Biochemist: What surface does the binder cover? The target is tRNA(adenine(34)) deaminase from the Terrabacteria group: MQPGYNSISSVDEKMMARTLAYANAALDKGSVGIAALLSRRDEILDLEHNQFQETRDAIDHAEMVVLRRMARYLSQLSEEEKRELTLYSSLEPCLMCMAAISFAGLKRVVFSAYNADGTDEVTVARGLTSEQVNQALTRGPLTLLGGVQREEGREILARMGKLRASVPAD

The starting design is a 65-residue minibinder: QSAFRFSADMSPEELIARAEVLHAIRRLRLDLHSPKGREKARDILRANGFSPEEIEALIARLERE

Folding the sequences together gives this model.
């Protein structure tokens, strides 16, 4: 395990800033303002936002799109190489994404806003946090670090809510 | 295997712009296993300021997605 693996580094701050910028850019174009970034050490492998508006697939969460897109790449990595990866998310991963991250063999996840920071409408499982899910993973817990640039992440959620409220119902 | 990577030193604005170009290419559903599909993707990448080295790395990555 590398020194500092269980704590937030300056690289994590840089990667989260970019993740949050992309979430805002998704809102600017009328899409869903939740983004994910996959890194290896200090390099960016992939960056995506929730694709529901583009695909109408309700499970096209940013994490899911990244994991599926990178599946072949991930399958070729050793366990030691997978420890060099970090998945960043603008929002605490839901129950579905936590399972998918575990199956993909990722070891480290960093997120900004908590699900509790959003409205009840986005909650998949009330009273079940990602940390509780993490402790139940049969393949072992991830290094799961939340709250990075949390206020910025919360502002994106609030902005998304305002934009959704301003769209005429069809 | 070669994999395209964005530099961590790239500005957020440039990173976002590049990610959106890749989105546009993916939406076209090009046959990247054919020379015609690959050349179309190269034209789009070139028009958006990617270097020749970046273009070939990205084509290889897009083919394997």
């Amino acid at each position: 395990m590398q020194p500092g693996y269980n704590s937030i580094s300056s690289v994590d701050e840089k990667m989260m800033a970019r993740t949050l910028a992309y979430a805002n850019a998704a809102l600017d174009k009328g899409s869903v303002g939740i983004a994910a970034l996959l890194s290896r050490r200090d390099e960016i492998l992939d960056l995506e936002h929730n694709q529901f508006q583009e695909t109408r697939d309700a499970i096209d969460h940013a994490e899911m799109v990244v994991l599926r897109r990178m599946a072949r790449y991930l399958s070729q990595l050793s366990e030691e190489e997978k420890r060099e990866l970090t998945l960043y998310s603008s929002l605490e991963p839901c129950l579905m994404c936590m399972a998918a991250i575990s199956f993909a063999g990722l070891k480290r996840v960093v997120f900004s806003a908590y699900n509790a920071d959003g409205t009840d409408e986005v909650t998949v499982a009330r009273g079940l946090t990602s940390e509780q899910v993490n402790q139940a993973l049969t393949r072992g817990p991830l290094t799961l670090l939340g709250g990075v640039q949390r206020e910025e992440g919360r502002e994106i959620l609030a902005r998304m809510g305002k934009l959704r409220a301003s769209v005429p119902a069809d | 295997q070669s994999a395209f990577r964005f530099s961590a030193d790239m500005s957020p604005e440039e990173l976002i712009a590049r990610a959106e170009v890749l989105h546009a290419i993916r939406r076209l559903r090009l046959d990247l296993h054919s020379p015609k599909g690959r050349e179309k993707a190269r034209d789009i990448l070139r028009a958006n300021g990617f270097s020749p080295e970046e273009i070939e790395a990205l084509i290889a990555r897009l083919e394997r997605e």

Structural biologist: It covers a strand edge around target I44 and the neighboring helices, which carry target R18, Y22, R69 and Y73. Every structure and binding effect here is computed, not measured.

Biochemist: The first variant makes the replacements Q1S and A8I, both in the binder's opening loop. What happens?

Structural biologist: Q1 has no steady contact, and A8 offers only a backbone hydrogen bond to target R18. The modelled interface improves, and this becomes the parent sequence. I8 keeps that bond and nestles against target V11, K14, M15 and D42, although binder D9 loses its salt bridge to target K14. S1 finds no steady partner, so the larger hydrophobic side chain probably explains the gain.

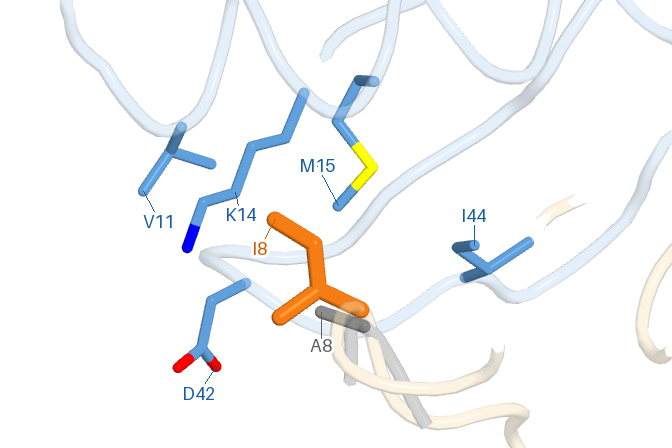
A8I beside target V11, K14, M15, D42 and I44, with the old side chain gray, the new one orange and target residues blue. Throughout, dashed lines are the polar contacts of just the one model drawn; the description keeps to bonds found in a majority of the models.

Biochemist: What about F6R with E20R?

Structural biologist: F6 lies against target I44 and pairs with its backbone. E20, in the first helix, hydrogen-bonds to target Y22 and forms a salt bridge with target K29. The predicted effect is strongly negative, with no reliable placement of the binder. Losing an aromatic contact and putting a positive charge near lysine could both contribute.

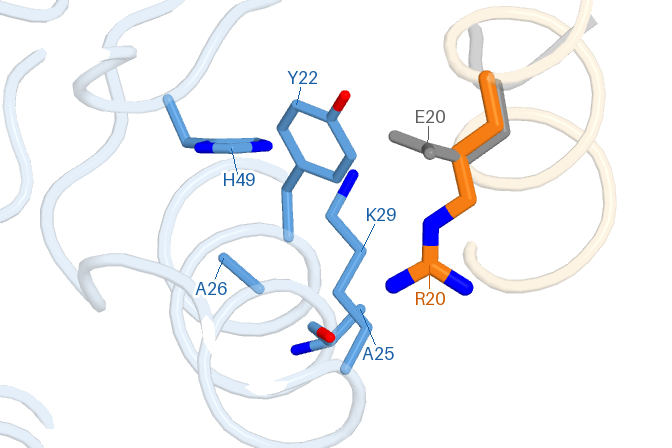
E20R near target Y22, A25, K29 and H49, with the variant superimposed on the earlier pose.

Biochemist: And D9K with E20D?

Structural biologist: D9 now only grazes target R18, while E20 rests against target Y22 besides making its polar contacts. This variant underperforms in silico. K9 has no steady partner, and D20 keeps both polar contacts but loses the packing. Shorter reach may matter, as may a lysine near the target's positive K14 and R18.

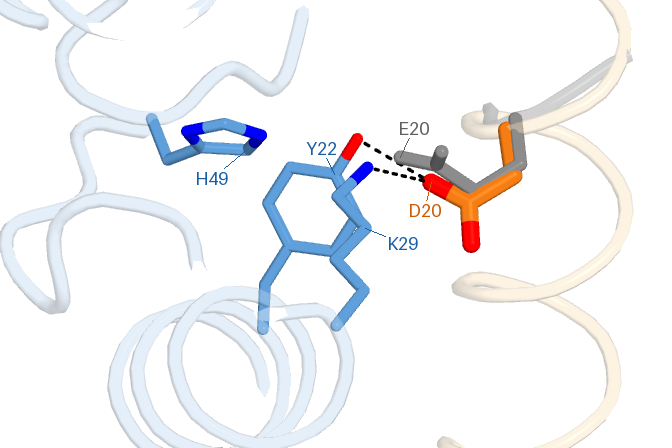
E20D with target Y22, K29 and H49.

Biochemist: How do E20I and R64Q fare?

Structural biologist: E20 engages target Y22 and K29, and R64, in the third helix, hydrogen-bonds through backbone with target R72. The modelled interface deteriorates. Q64 preserves that bond, but I20 hardly reaches target Y22, and binder I16 slips off target A25. Looser seating of the first helix may be responsible.

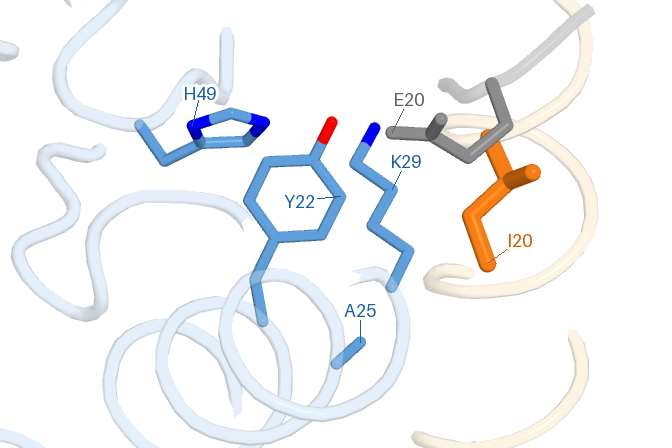
E20I with target Y22, A25, K29 and H49.

Biochemist: What do I16V and R26Q do in the first helix?

Structural biologist: I16 covers target A21, Y22 and A25, and R26 leans on target R69 despite their like charges. The pair is computed to be highly unfavorable. V16 misses target A25, Q26 scarcely meets target R69, and binder E65 loses that arginine too. Lost packing may outweigh any relief of repulsion.

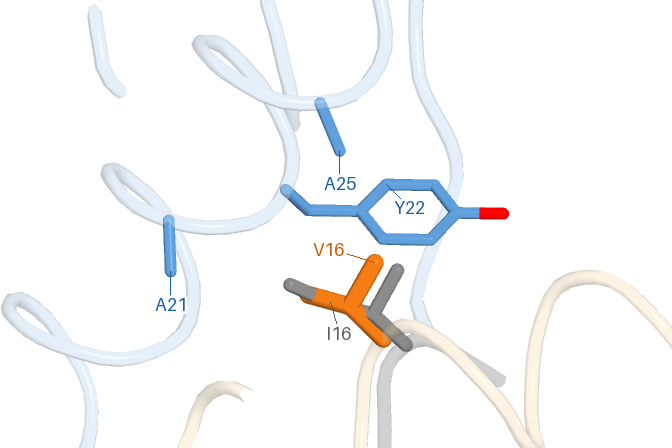
I16V with target A21, Y22 and A25.

Biochemist: Suppose R26H comes with R5M.

Structural biologist: R26 touches target R69. Loop residue R5, though near target R40 and R41, forms a salt bridge with target E43, hydrogen-bonds to target Y73 and lies against target L45. The modelled interface deteriorates sharply. H26 still meets target R69, but M5 holds nothing steadily, and binder F6 loses its backbone pairing. Arginine's polar contacts probably help position the loop.

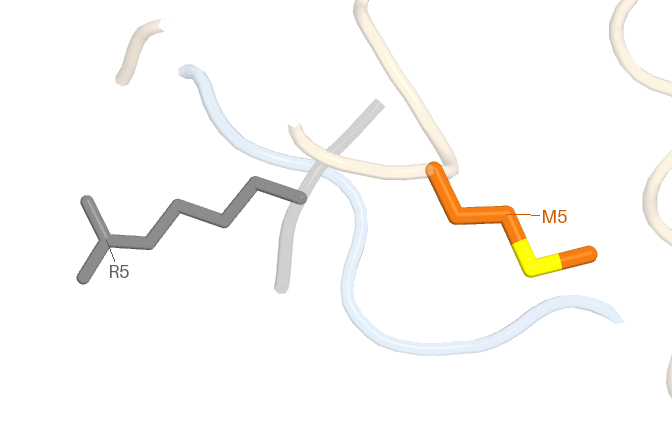
R5M with the old binder superimposed on the new pose, where no target residue is near enough to draw.

Biochemist: What follows from R5E with I16M?

Structural biologist: R5 ties down target E43 and Y73, and I16 sits against the helix bearing target Y22. The variant underperforms badly in silico, and its pose is uncertain. Glutamate would plausibly repel target E43, though methionine's share is unknown.

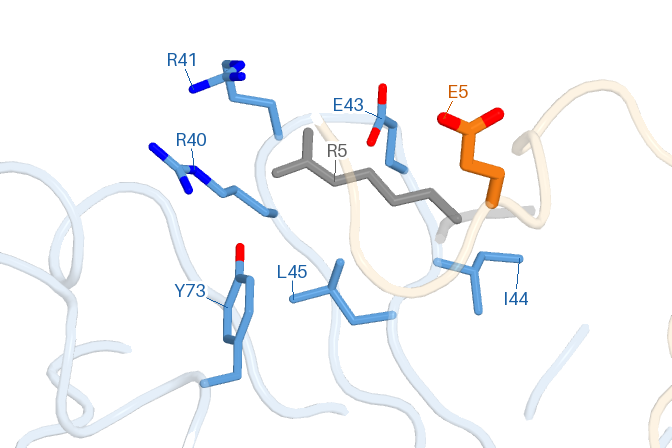
R5E with target R40, R41, E43, I44, L45 and Y73.

Biochemist: And P12E with E65V?

Structural biologist: P12 starts the first helix against target R18, and the terminal E65 touches target R69. The predicted effect is very negative, leaving no trustworthy pose. Proline's rigidity may help seat the helix, but either replacement could be responsible.

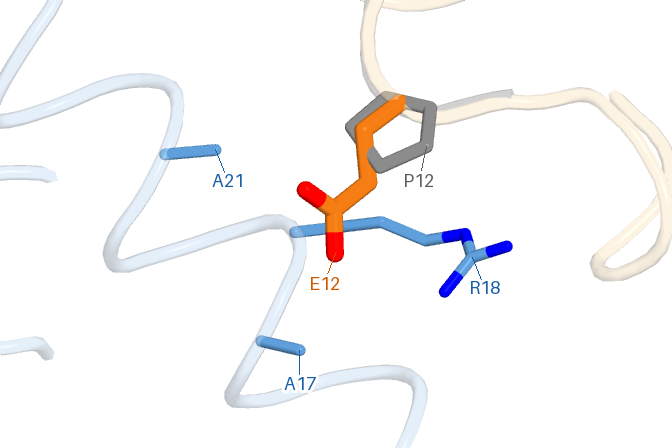
P12E with target A17, R18 and A21.

Biochemist: How about F6V with I16F?

Structural biologist: F6 rests on target I44, and I16 on target A21, Y22 and A25. Together these are computed to be strongly unfavorable. V6 keeps the backbone pairing but loses the side-chain contact. F16 additionally reaches target L47, while binder E20 and H23 lose contacts. The strand edge may need a larger cover, or the new ring may displace the helix.

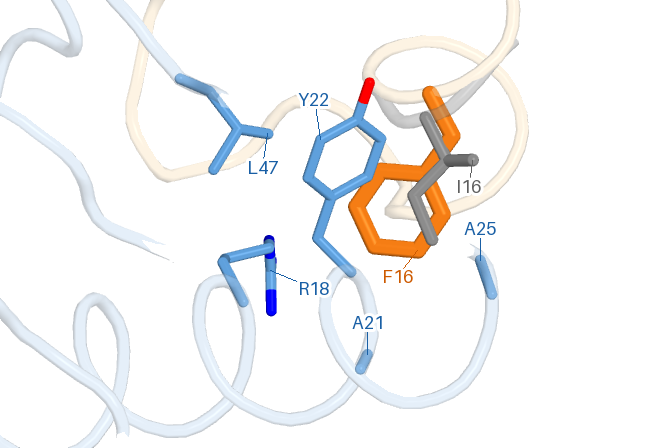
I16F with target R18, A21, Y22, A25 and L47.

Biochemist: What if P12E accompanies I8L?

Structural biologist: P12 touches target R18, and I8 fits among target V11, K14, M15 and D42. The modelled interface deteriorates greatly. E12 gains a salt bridge to target R18, but L8 loses target V11 and D42. The charge pair apparently cannot compensate for leucine's different shape, the missing proline, or both.

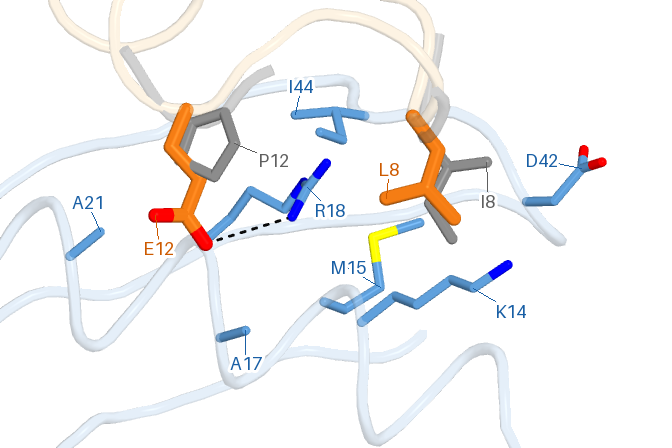
I8L and P12E with target K14, M15, A17, R18, A21, D42 and I44.

Biochemist: What comes of A3I with I16T?

Structural biologist: A3, in the opening loop, just brushes target Y73, while I16 spans target A21, Y22 and A25. This variant outperforms in silico and becomes the parent sequence. I3 settles against target Y73, and T16 touches only target Y22. Binder A19 reaches target L47, and binder I8 pairs with the backbone of target D42. Binder E20 gives up its polar contacts as binder H23 bonds to target K29. Better loop packing and a reseated helix may explain the gain, though neither replacement is tested alone.

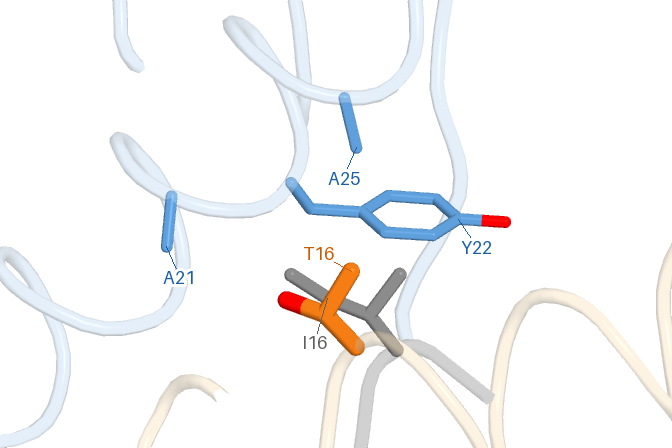
I16T with target A21, Y22 and A25.

Biochemist: From that parent sequence, what about R5Y with E20H?

Structural biologist: R5 still engages target E43, L45 and Y73, whereas E20 now only skims target Y22 and A25. The predicted effect is heavily negative. H20 meets target Y22. Y5 pairs with the backbone of target I44 and touches target L45 and D46, but lacks arginine's salt bridge and its bond to target Y73, a likely cost.

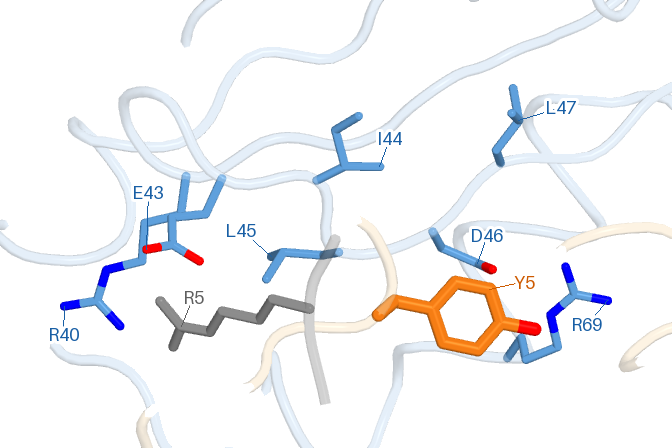
R5Y with target R40, E43, I44, L45, D46, L47 and R69.

Biochemist: And I8V with the reversion T16I?

Structural biologist: I8 reaches as far as target V11, and T16 touches target Y22. The combination is computed to be unfavorable. I16 regains target A21 and A25, but V8 falls short of target V11, and binder A19 leaves target L47. Valine may underfill its site, or isoleucine may undo the helix's reseating.

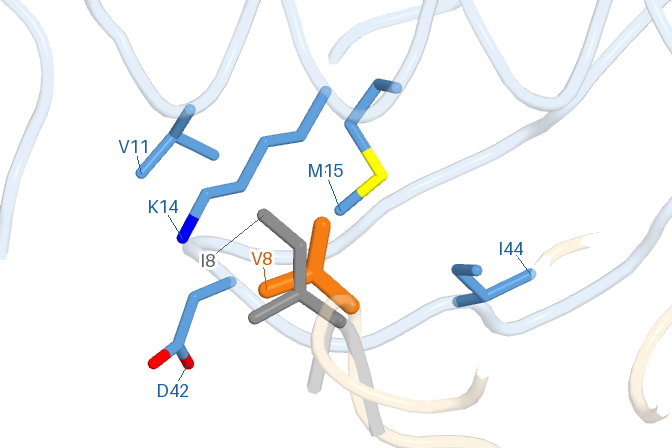
I8V with target V11, K14, M15, D42 and I44.

Biochemist: How does R5Y behave alongside S11D?

Structural biologist: R5 links target E43 and Y73, and S11, just before the first helix, grazes target R18. The variant underperforms by a wide margin in silico. D11 has no steady contact, and Y5 again lies along target I44, L45 and D46 without arginine's polar links. The repetition points toward position 5.

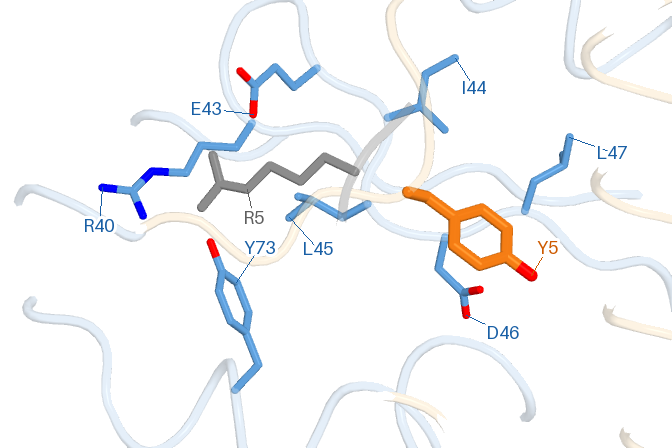
R5Y with target R40, E43, I44, L45, D46, L47 and Y73.

Biochemist: What about I3M with A19W?

Structural biologist: I3 rests on target Y73, and A19, in the first helix, on target Y22 and L47. The modelled interface deteriorates markedly. W19 spreads across target I44 through L47, but M3 makes no steady contact, and binder R5 and F6 lose packing against the strand. Tryptophan may crowd the loop, and flexible methionine may hold it less well.

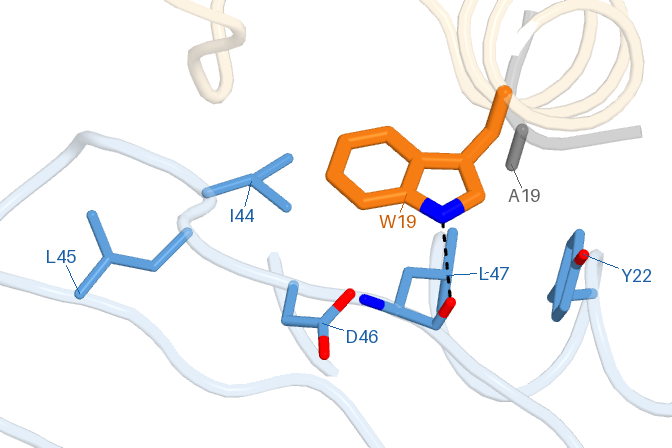
A19W with target Y22, I44, L45, D46 and L47.

Biochemist: And A19F with R64N?

Structural biologist: A19 touches target Y22 and L47, while R64 hardly meets target R72. The predicted effect is about neutral, so the parent sequence stays. N64 remains marginal. F19 reaches target I44, D46 and L47, but binder F6 loses its packing against target I44, suggesting an exchange of contacts with no net gain.

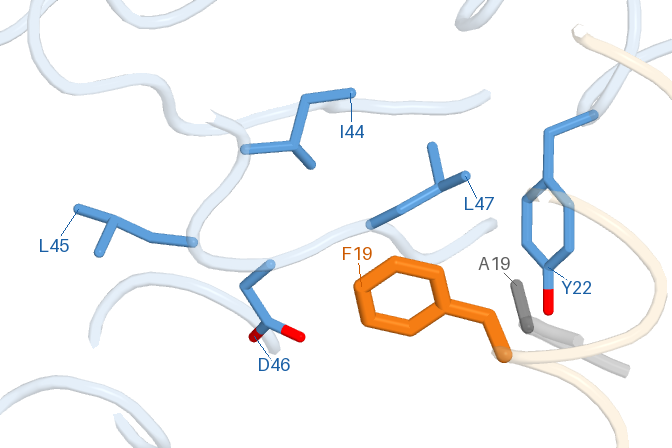
A19F with target Y22, I44, L45, D46 and L47.

Biochemist: What happens with I8V and R61S?

Structural biologist: I8 contacts target V11 and its neighbors. R61, in the third helix, forms a salt bridge with target D46 and hydrogen-bonds to the backbone of target L45. The predicted effect is negative. V8 again misses target V11, and S61 has no steady partner, so both shortened side chains probably contribute.

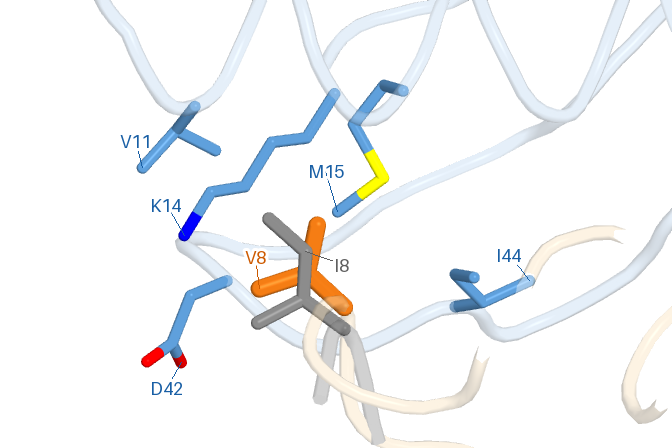
I8V with target V11, K14, M15, D42 and I44.

Biochemist: Which design is best overall?

Structural biologist: The one carrying Q1S, A3I, A8I and I16T. It far outperforms the start in silico, with a confidently modelled interface: SSIFRFSIDMSPEELTARAEVLHAIRRLRLDLHSPKGREKARDILRANGFSPEEIEALIARLERE

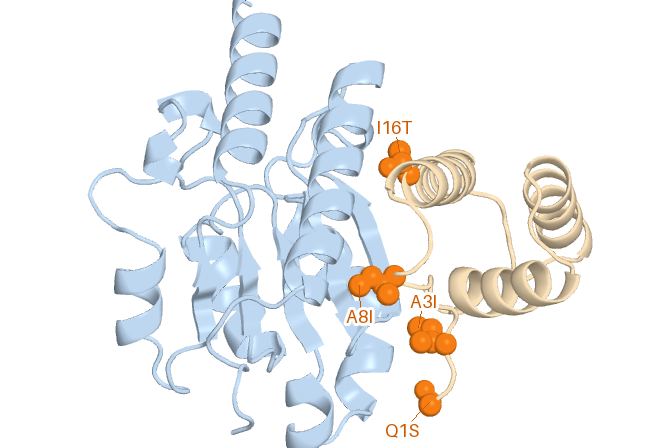
The final complex, target pale blue and binder pale orange, with side chains that differ from the start as orange spheres.

Biochemist: So what does this target want from a binder?

Structural biologist: The predictions favor a loop fastened along the strand edge: isoleucine at 3 against target Y73, arginine at 5 for target E43 and Y73, phenylalanine at 6 over target I44, and isoleucine at 8 reaching target V11 and M15. In the first helix they favor proline at 12 against target R18, threonine at 16 beside target Y22, and alanine at 19, where phenylalanine is tolerated. Binder L15 and H23 add contacts but go untested, and arginine at 61 pairs with target D46.

They disfavor replacing binder R5, F6 or P12, leucine or valine at 8, and tryptophan at 19. No variant changing binder E20 or R26 comes out ahead either. Since replacements come in pairs, these preferences are inferences, but extra bulk or a new salt bridge seems to offer little when it costs the loop its contacts.